# Substitutions in an antibody Fv directed at a DUF1737 domain-containing protein

The target was a DUF1737 domain-containing protein, with the sequence: MKVYRFITGPDDAKFCHRVTEALNKGWELAGSPSYAFNAASGVMHCGQAVTKVVEGKEYHPDMKLGEQ

The starting Fv, numbered sequentially along each chain, was: VH: QVQLVESGGGVVRPGRSLRLSCAASGFTISDYESNWVRQAPGKGLEWVAYISADGNYKYYRDSVKGRFTISRDDSKNTLYLQMNSLRTEDTAVYYCAREDDNDKESWIPGVQLGVWGLGTTVTVSS VL: DIVMTQSPLSLSVTPGEPASISCRSSQSVEDNDDDDLLDWYLQKPGHSPQLLIYLASKRASGVPDRFSGSGSGTEYTLKISRVEAEDVGVYYCMQSFQSPFTFGQGTKLEIK

Co-folded model of the target and the binder:
């Protein structure tokens, strides 16, 4: 099974730590990061897609993708 | 033992300034996100300001933007709130709060306020 | 701003009976990684607030298992399976999905 996550958060070091933790858990970067102003919150937000191949598992809609 | 102690509250007239201090003990303040939360008399909790662990990111509620500044002196292990141009609606008990020690080996999203001080009272009246 | 609305605002409970408090957000506070950025706090009379539940359903350290949280998206519930005298106080939900972080109005729990 191939799993996709789009990790998002405010422009701060916590976002980088969350992505780094995902990489160390076997996730791989998928494409370039995104960086945009969030008008509702008044701060910049970051996004980074990551993917992971999980062997021996079949996708179900009820799965928590971040826990794979 | 982990502890936060606020000081610097008092009674002031509108338009004046105060600086609140929050002394941290039992942990290094620069390892954690910190916040100020206030509570007007007989009212609920209201988030005021945030500072990131590295000190590079600061967020404020709209009603205090441009008047309040959150800051930190890591050599004194102390968080501050500089409050300028005070208004009667700023009257409240002010708490400093530190992010919770959830799972230090996992980064979870959001802000969880796990450690609170005792509060310091600010009264703004004519 | 995300408005957090609690219901009821006041609750009077016989000791040993269950209690339930709801919290509704004006927009989803569930992120796209399925984390609900919704926490519950208790402020006992004369005390500072204390964290009870984080990420909608996880108990903070030292919180008894009679406290449980549930919900997703815009609707969240705090349940106390058997209310004890020490549970008296004001309960707040808070979202930290988006700045400014916002609390509900509070729910005062009293013993009958």

All structures and outcomes described here were predicted, and none was measured.

## 1. VH Asp54, VH Trp107 and VL Asp33

The first round put tyrosine in place of VH Asp54, asparagine in place of VH Trp107 and glutamine in place of VL Asp33. Asp54 had no stable contact, Trp107 lay against target Lys14, His17 and Arg18 with a backbone hydrogen bond to Glu21, and Asp33 formed a salt bridge with target Arg5.

The predicted hold on the target was far looser, and the starting design was retained. The variant could not be placed reliably, but losing a large aromatic surface and a charge pair together was a plausible cause.

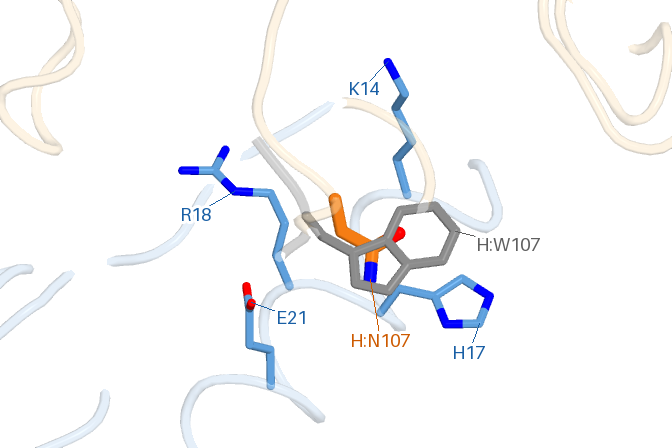
Asparagine (orange) in place of VH Trp107 (gray), with target Lys14, His17, Arg18 and Glu21 (blue). In every panel, a dashed line is a polar contact in that particular model; the text follows the consensus of the predictions, so the two can differ.

## 2. VH Tyr59

Phenylalanine was tried in place of VH Tyr59, which rested on target Val43. The substitution was predicted to be neutral for binding and was not kept. Phenylalanine only grazed Val43. VL Asp34 gained a hydrogen bond to the target Leu65 backbone while VH Ser106 lost one to target Glu21, perhaps an even trade.

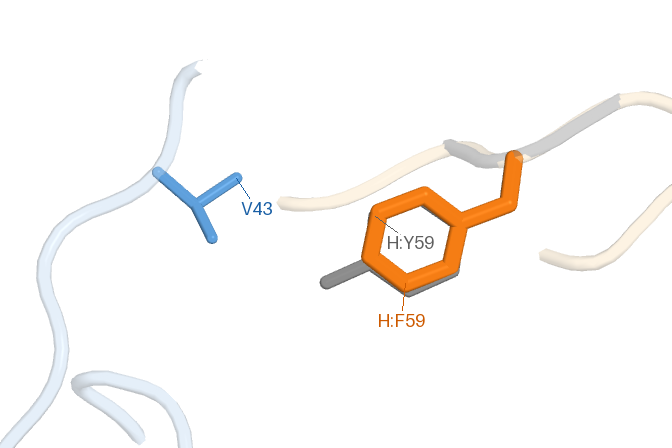
Phenylalanine in place of VH Tyr59 near target Val43, with the earlier binder superimposed on the new pose.

## 3. VH Glu105

Tyrosine went in place of VH Glu105, which brushed target Glu21. Computed affinity seemed unchanged, so glutamate stayed. Tyrosine made the same marginal contact, suggesting that neither side chain contributed much.

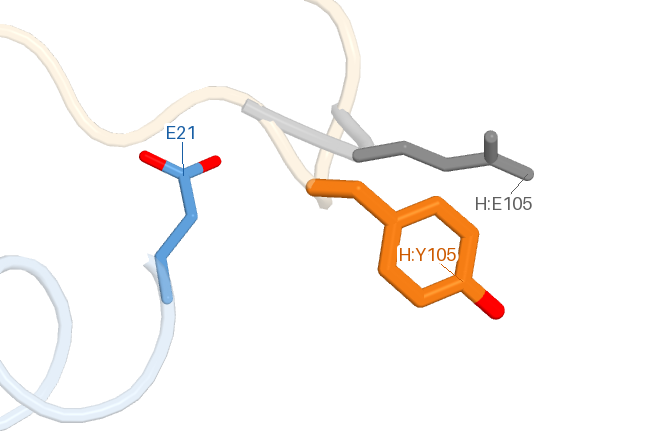
Tyrosine in place of VH Glu105, with target Glu21.

## 4. VH Tyr57, Asp103 and Ser106

VH received valine in place of Tyr57, alanine in place of Asp103 and tyrosine in place of Ser106. Tyr57 had touched target Asp11 and Asp12, hydrogen-bonding to the former. Asp103 had no lasting partner, and the Ser106 backbone bonded to target Glu21.

The modelled hold tightened, making this the best design so far. Val57 met target Pro10 and Asp12, Ala103 stayed free, and Tyr106 skimmed Glu21. Both backbone bonds to Glu21 disappeared, but VH Asp54 gained a hydrogen bond to the target Ala13 backbone. The compact valine may have let its loop settle closer, although no substitution was tested alone.

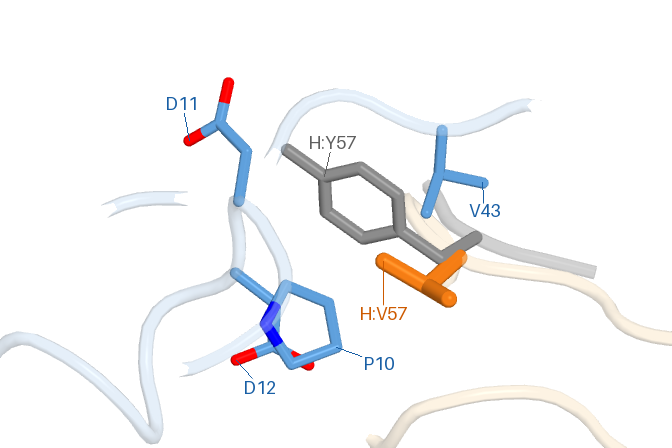
Valine in place of VH Tyr57 near target Pro10, Asp11, Asp12 and Val43, with the earlier binder superimposed on the new pose.

## 5. VH Gly55

Arginine was put in place of VH Gly55, which made no persistent contact. This was predicted to favor binding and was carried forward. Arginine found no stable target partner either, so the contacts did not explain the gain.

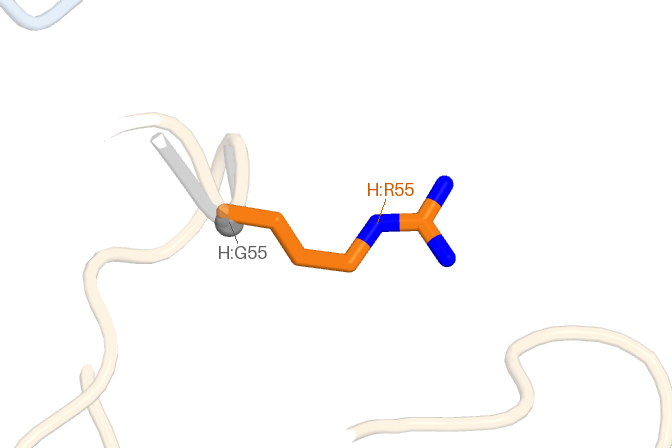
Arginine in place of VH Gly55, with no target residue near enough to draw.

## 6. VH Lys104

Arginine was tried in place of VH Lys104, which did not engage the target. Predicted affinity appeared to match that of the best design so far, and lysine stayed. Arginine preserved the charge and was equally unengaged, which probably explained the result.

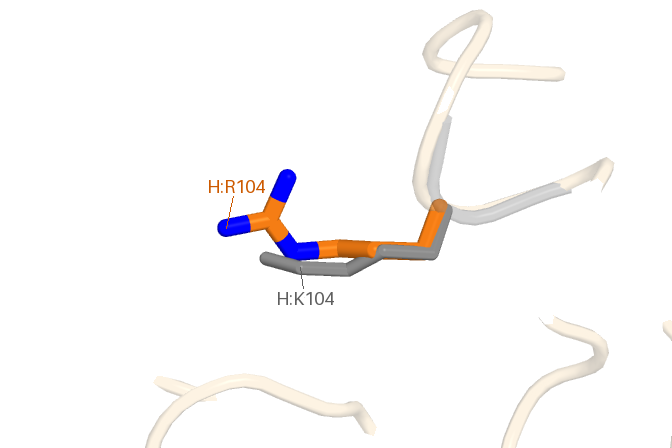
Arginine in place of VH Lys104, with no target residue near enough to draw.

## 7. VH Val57, Trp107 and Ile108

VH received isoleucine in place of Val57, tyrosine in place of Trp107 and lysine in place of Ile108. On the target, the valine had touched Pro10 and Asp12, the tryptophan had covered Lys14, His17 and Arg18, and the Ile108 backbone had bonded to Lys14.

The computed hold loosened, and the set was discarded. Ile57 exchanged target Asp12 for Val43, while VH Ser52 and Asp54 also left Asp12. Lys108 kept the backbone bond. Tyr107 gained one to Arg18 but no longer covered Lys14. Reduced packing in either loop may have been responsible.

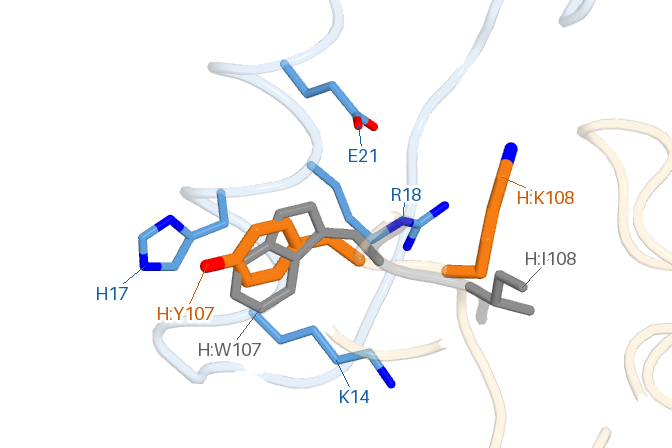
Tyrosine and lysine in place of VH Trp107 and Ile108, with target Lys14, His17, Arg18 and Glu21.

## 8. VH Tyr50 and Tyr59

Histidine went in place of VH Tyr50, which grazed target Asp12, and methionine in place of VH Tyr59, which lay on target Val43. The pair was predicted to be favorable for binding and was adopted.

His50 had no stable contact, whereas Met59 reached target Ser41 and Val43. VH Val57 added contacts with target Asp11 and Val43, VL Gln98 met target Ala40, and VH Asp54 no longer held its charge close to target Asp12. Flexible nonpolar packing and reduced repulsion may both have helped, but the credit could not be divided.

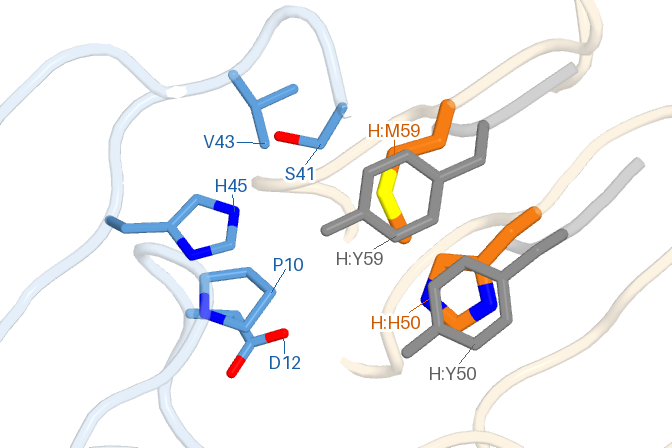
Methionine and histidine in place of VH Tyr59 and Tyr50, with target Pro10, Asp12, Ser41, Val43 and His45.

## 9. VH Lys58 and VL Asp34

Valine was put in place of VH Lys58, which skimmed target Val43, and isoleucine in place of VL Asp34, which leaned on target Lys64. Modelled affinity seemed lower, so neither was kept.

Val58 still skimmed Val43, and Ile34 made a backbone hydrogen bond to Lys64. Removing an acid beside that lysine may have been costly, as may the renewed approach of like charges on VH Asp54 and target Asp12.

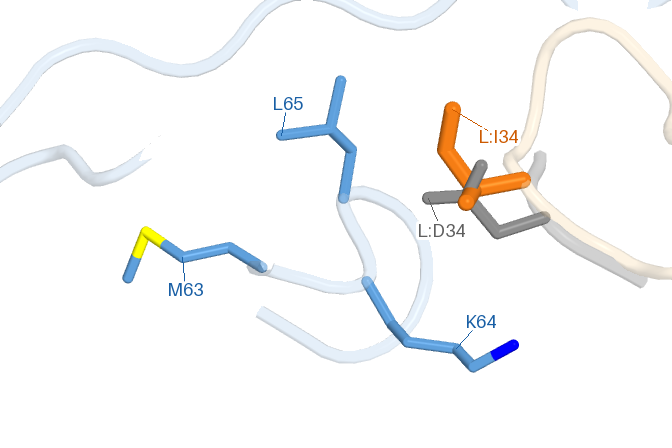
Isoleucine in place of VL Asp34, with target Met63, Lys64 and Leu65.

## 10. VH Met59, Tyr106 and Pro109

VH received tyrosine in place of Met59, serine in place of Tyr106 and alanine in place of Pro109. The methionine had covered target Ser41 and Val43, Tyr106 had brushed target Glu21, and the proline had grazed target Lys14 and Arg18.

The predicted hold was looser, and the variant was dropped. The new residues kept those contacts, but VL Gln98 and Ser99 lost target Ala40 and Ser41. The bulkier ring at 59, or the loss of proline's rigidity, may have shifted the fit.

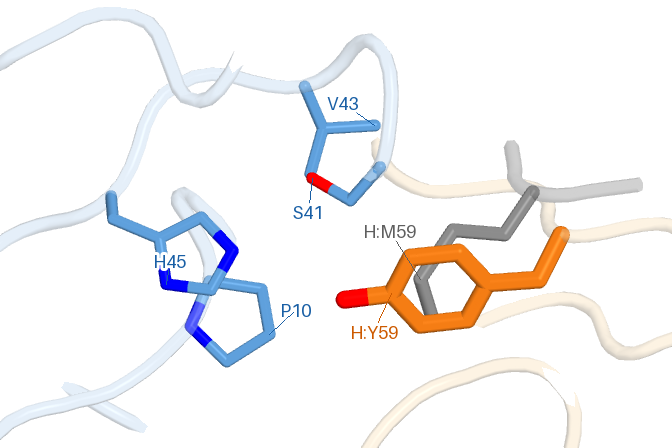
Tyrosine in place of VH Met59, with target Pro10, Ser41, Val43 and His45.

## 11. VH Asp54, VH Pro109 and VL Ser99

This round put glycine in place of VH Asp54, serine in place of VH Pro109 and alanine in place of VL Ser99. Asp54 had lain against target Asp12 and Ala13, bonding to the latter's backbone. Pro109 had grazed target Lys14 and Arg18, and Ser99 had touched target Ser41.

The combination was computed to be unfavorable for binding and was set aside. Ser109 and Ala99 preserved the earlier contacts, but Gly54 made none, although VH Asn56 reached Asp12. Losing the aspartate's contacts was a likely cost, possibly compounded by more flexible loops.

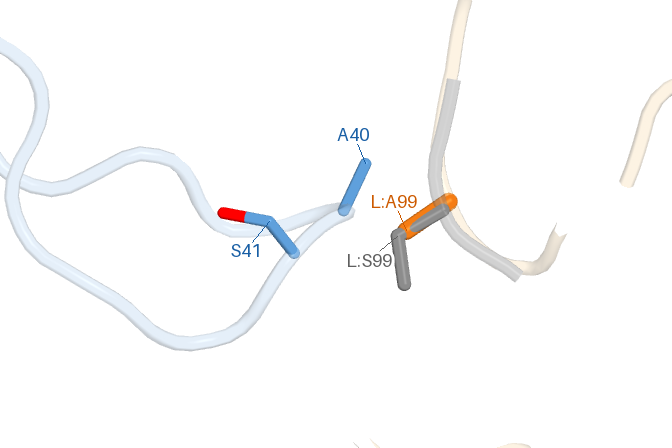
Alanine in place of VL Ser99, with target Ala40 and Ser41.

## 12. VL Asp33

Tryptophan was tried in place of VL Asp33, the salt-bridge partner of target Arg5. Predicted affinity was seemingly the same, and aspartate stayed. The indole spread across target Val3, Arg5, Trp27, Leu65 and Gly66, so broad packing may have compensated for the lost charge pair.

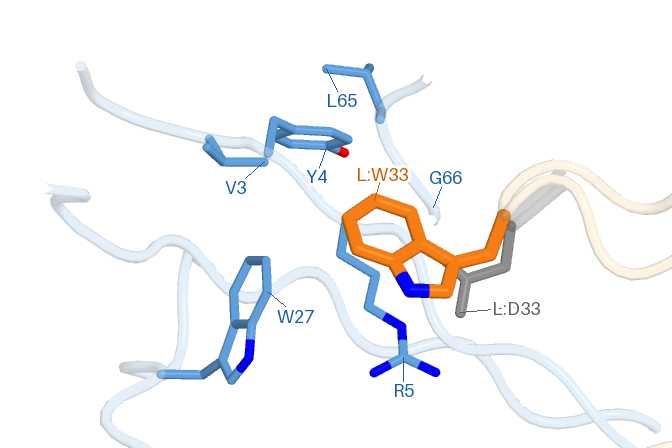
Tryptophan in place of VL Asp33, with target Val3, Tyr4, Arg5, Trp27, Leu65 and Gly66.

## 13. VL Asn32 and Asp34

Methionine went in place of VL Asn32, which hydrogen-bonded to the target Phe6 backbone, and tryptophan in place of VL Asp34, which rested on target Lys64. The modelled hold weakened, and both were rejected.

Met32 touched Phe6 without the bond, and Trp34 only brushed target Lys64 and Leu65. The larger side chains apparently offered too little packing to replace the polar interactions.

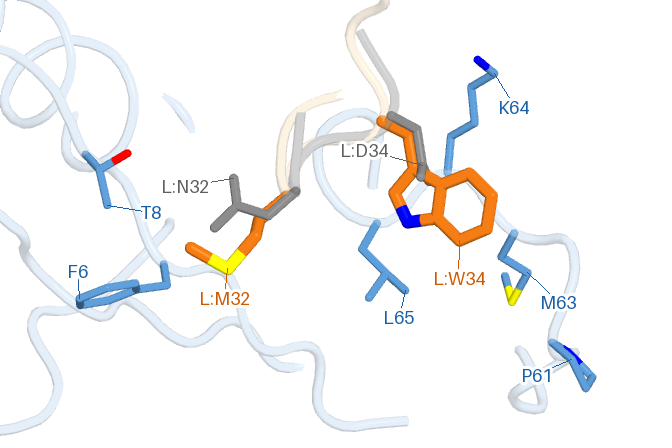
Tryptophan and methionine in place of VL Asp34 and Asn32, with target residues including Phe6, Lys64 and Leu65.

## 14. VH Ser52, Met59 and Tyr106

VH received histidine in place of Ser52, leucine in place of Met59 and asparagine in place of Tyr106. On the target, the serine had touched Asp12, the methionine Ser41 and Val43, and the tyrosine, marginally, Glu21.

The set was predicted to be strongly unfavorable for binding and was discarded. His52 met target Pro10 and hydrogen-bonded to Asp12, Leu59 lost Val43, and Asn106 remained marginal. VH Asp54 lost its packing on Asp12, and VH Val57 left target Pro10 and Asp11. Histidine may have crowded out its neighbours, while branched leucine perhaps lacked methionine's reach.

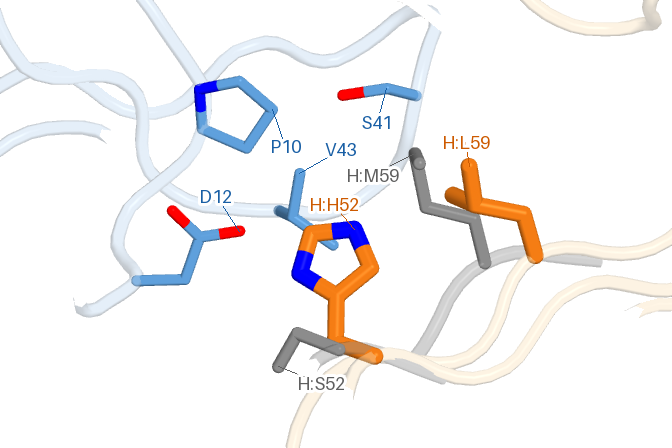
Histidine and leucine in place of VH Ser52 and Met59, with target Pro10, Asp12, Ser41 and Val43.

## 15. VL Ser99

Valine was put in place of VL Ser99, which lay against target Ser41. Computed affinity appeared level with that of the best design so far, and serine stayed. Valine covered target Ala40 and Ser41, but VL Gln98 lost Ala40, suggesting that contact was merely redistributed.

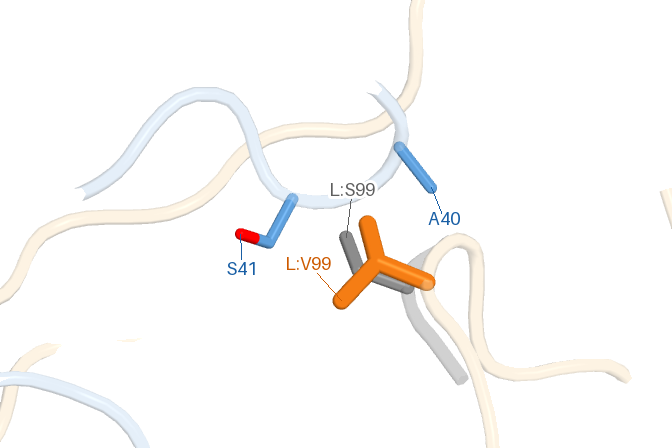
Valine in place of VL Ser99, with target Ala40 and Ser41.

## The resulting design and the target's preferences

The best design overall came from round 8 and was predicted to bind far better than the start. It carried VH His50, Arg55, Val57, Met59, Ala103 and Tyr106, with VL unchanged.

Its sequence was: VH: QVQLVESGGGVVRPGRSLRLSCAASGFTISDYESNWVRQAPGKGLEWVAHISADRNVKMYRDSVKGRFTISRDDSKNTLYLQMNSLRTEDTAVYYCAREDDNAKEYWIPGVQLGVWGLGTTVTVSS VL: DIVMTQSPLSLSVTPGEPASISCRSSQSVEDNDDDDLLDWYLQKPGHSPQLLIYLASKRASGVPDRFSGSGSGTEYTLKISRVEAEDVGVYYCMQSFQSPFTFGQGTKLEIK

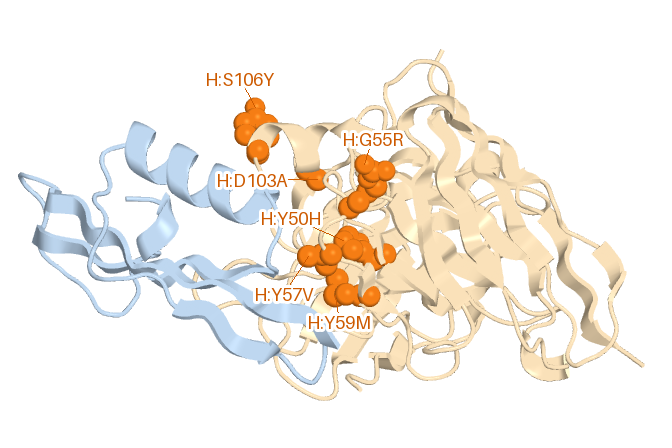
The final complex, with the target pale blue, the binder pale orange and side chains differing from the start as orange spheres.

In VH, the predictions favored compact side chains against target Pro10 to Ala13: serine at 52, a hydrogen-bonding aspartate at 54 and valine at 57, with Asn56 bonding to the target Asp11 backbone. Flexible methionine at 59 suited target Ser41 and Val43. The target helix took a broad aromatic, VH Trp107, while its Lys14 paired with VH Glu33 and the VH Ile108 backbone. VH Arg55 gave the only gain traceable to a single substitution, for reasons that remained unclear.

In VL, the predictions favored polar Asn32 at the target Phe6 backbone and Asp34 beside target Lys64. Position 33 accepted an acid or tryptophan at target Arg5, and position 99 accepted serine or valine.

They disfavored smaller residues at VH 54 and 107, bulk at VH 52, loss of VH Pro109, and hydrophobic residues at VL 32 and 34, although each of these cautions rested on combined substitutions.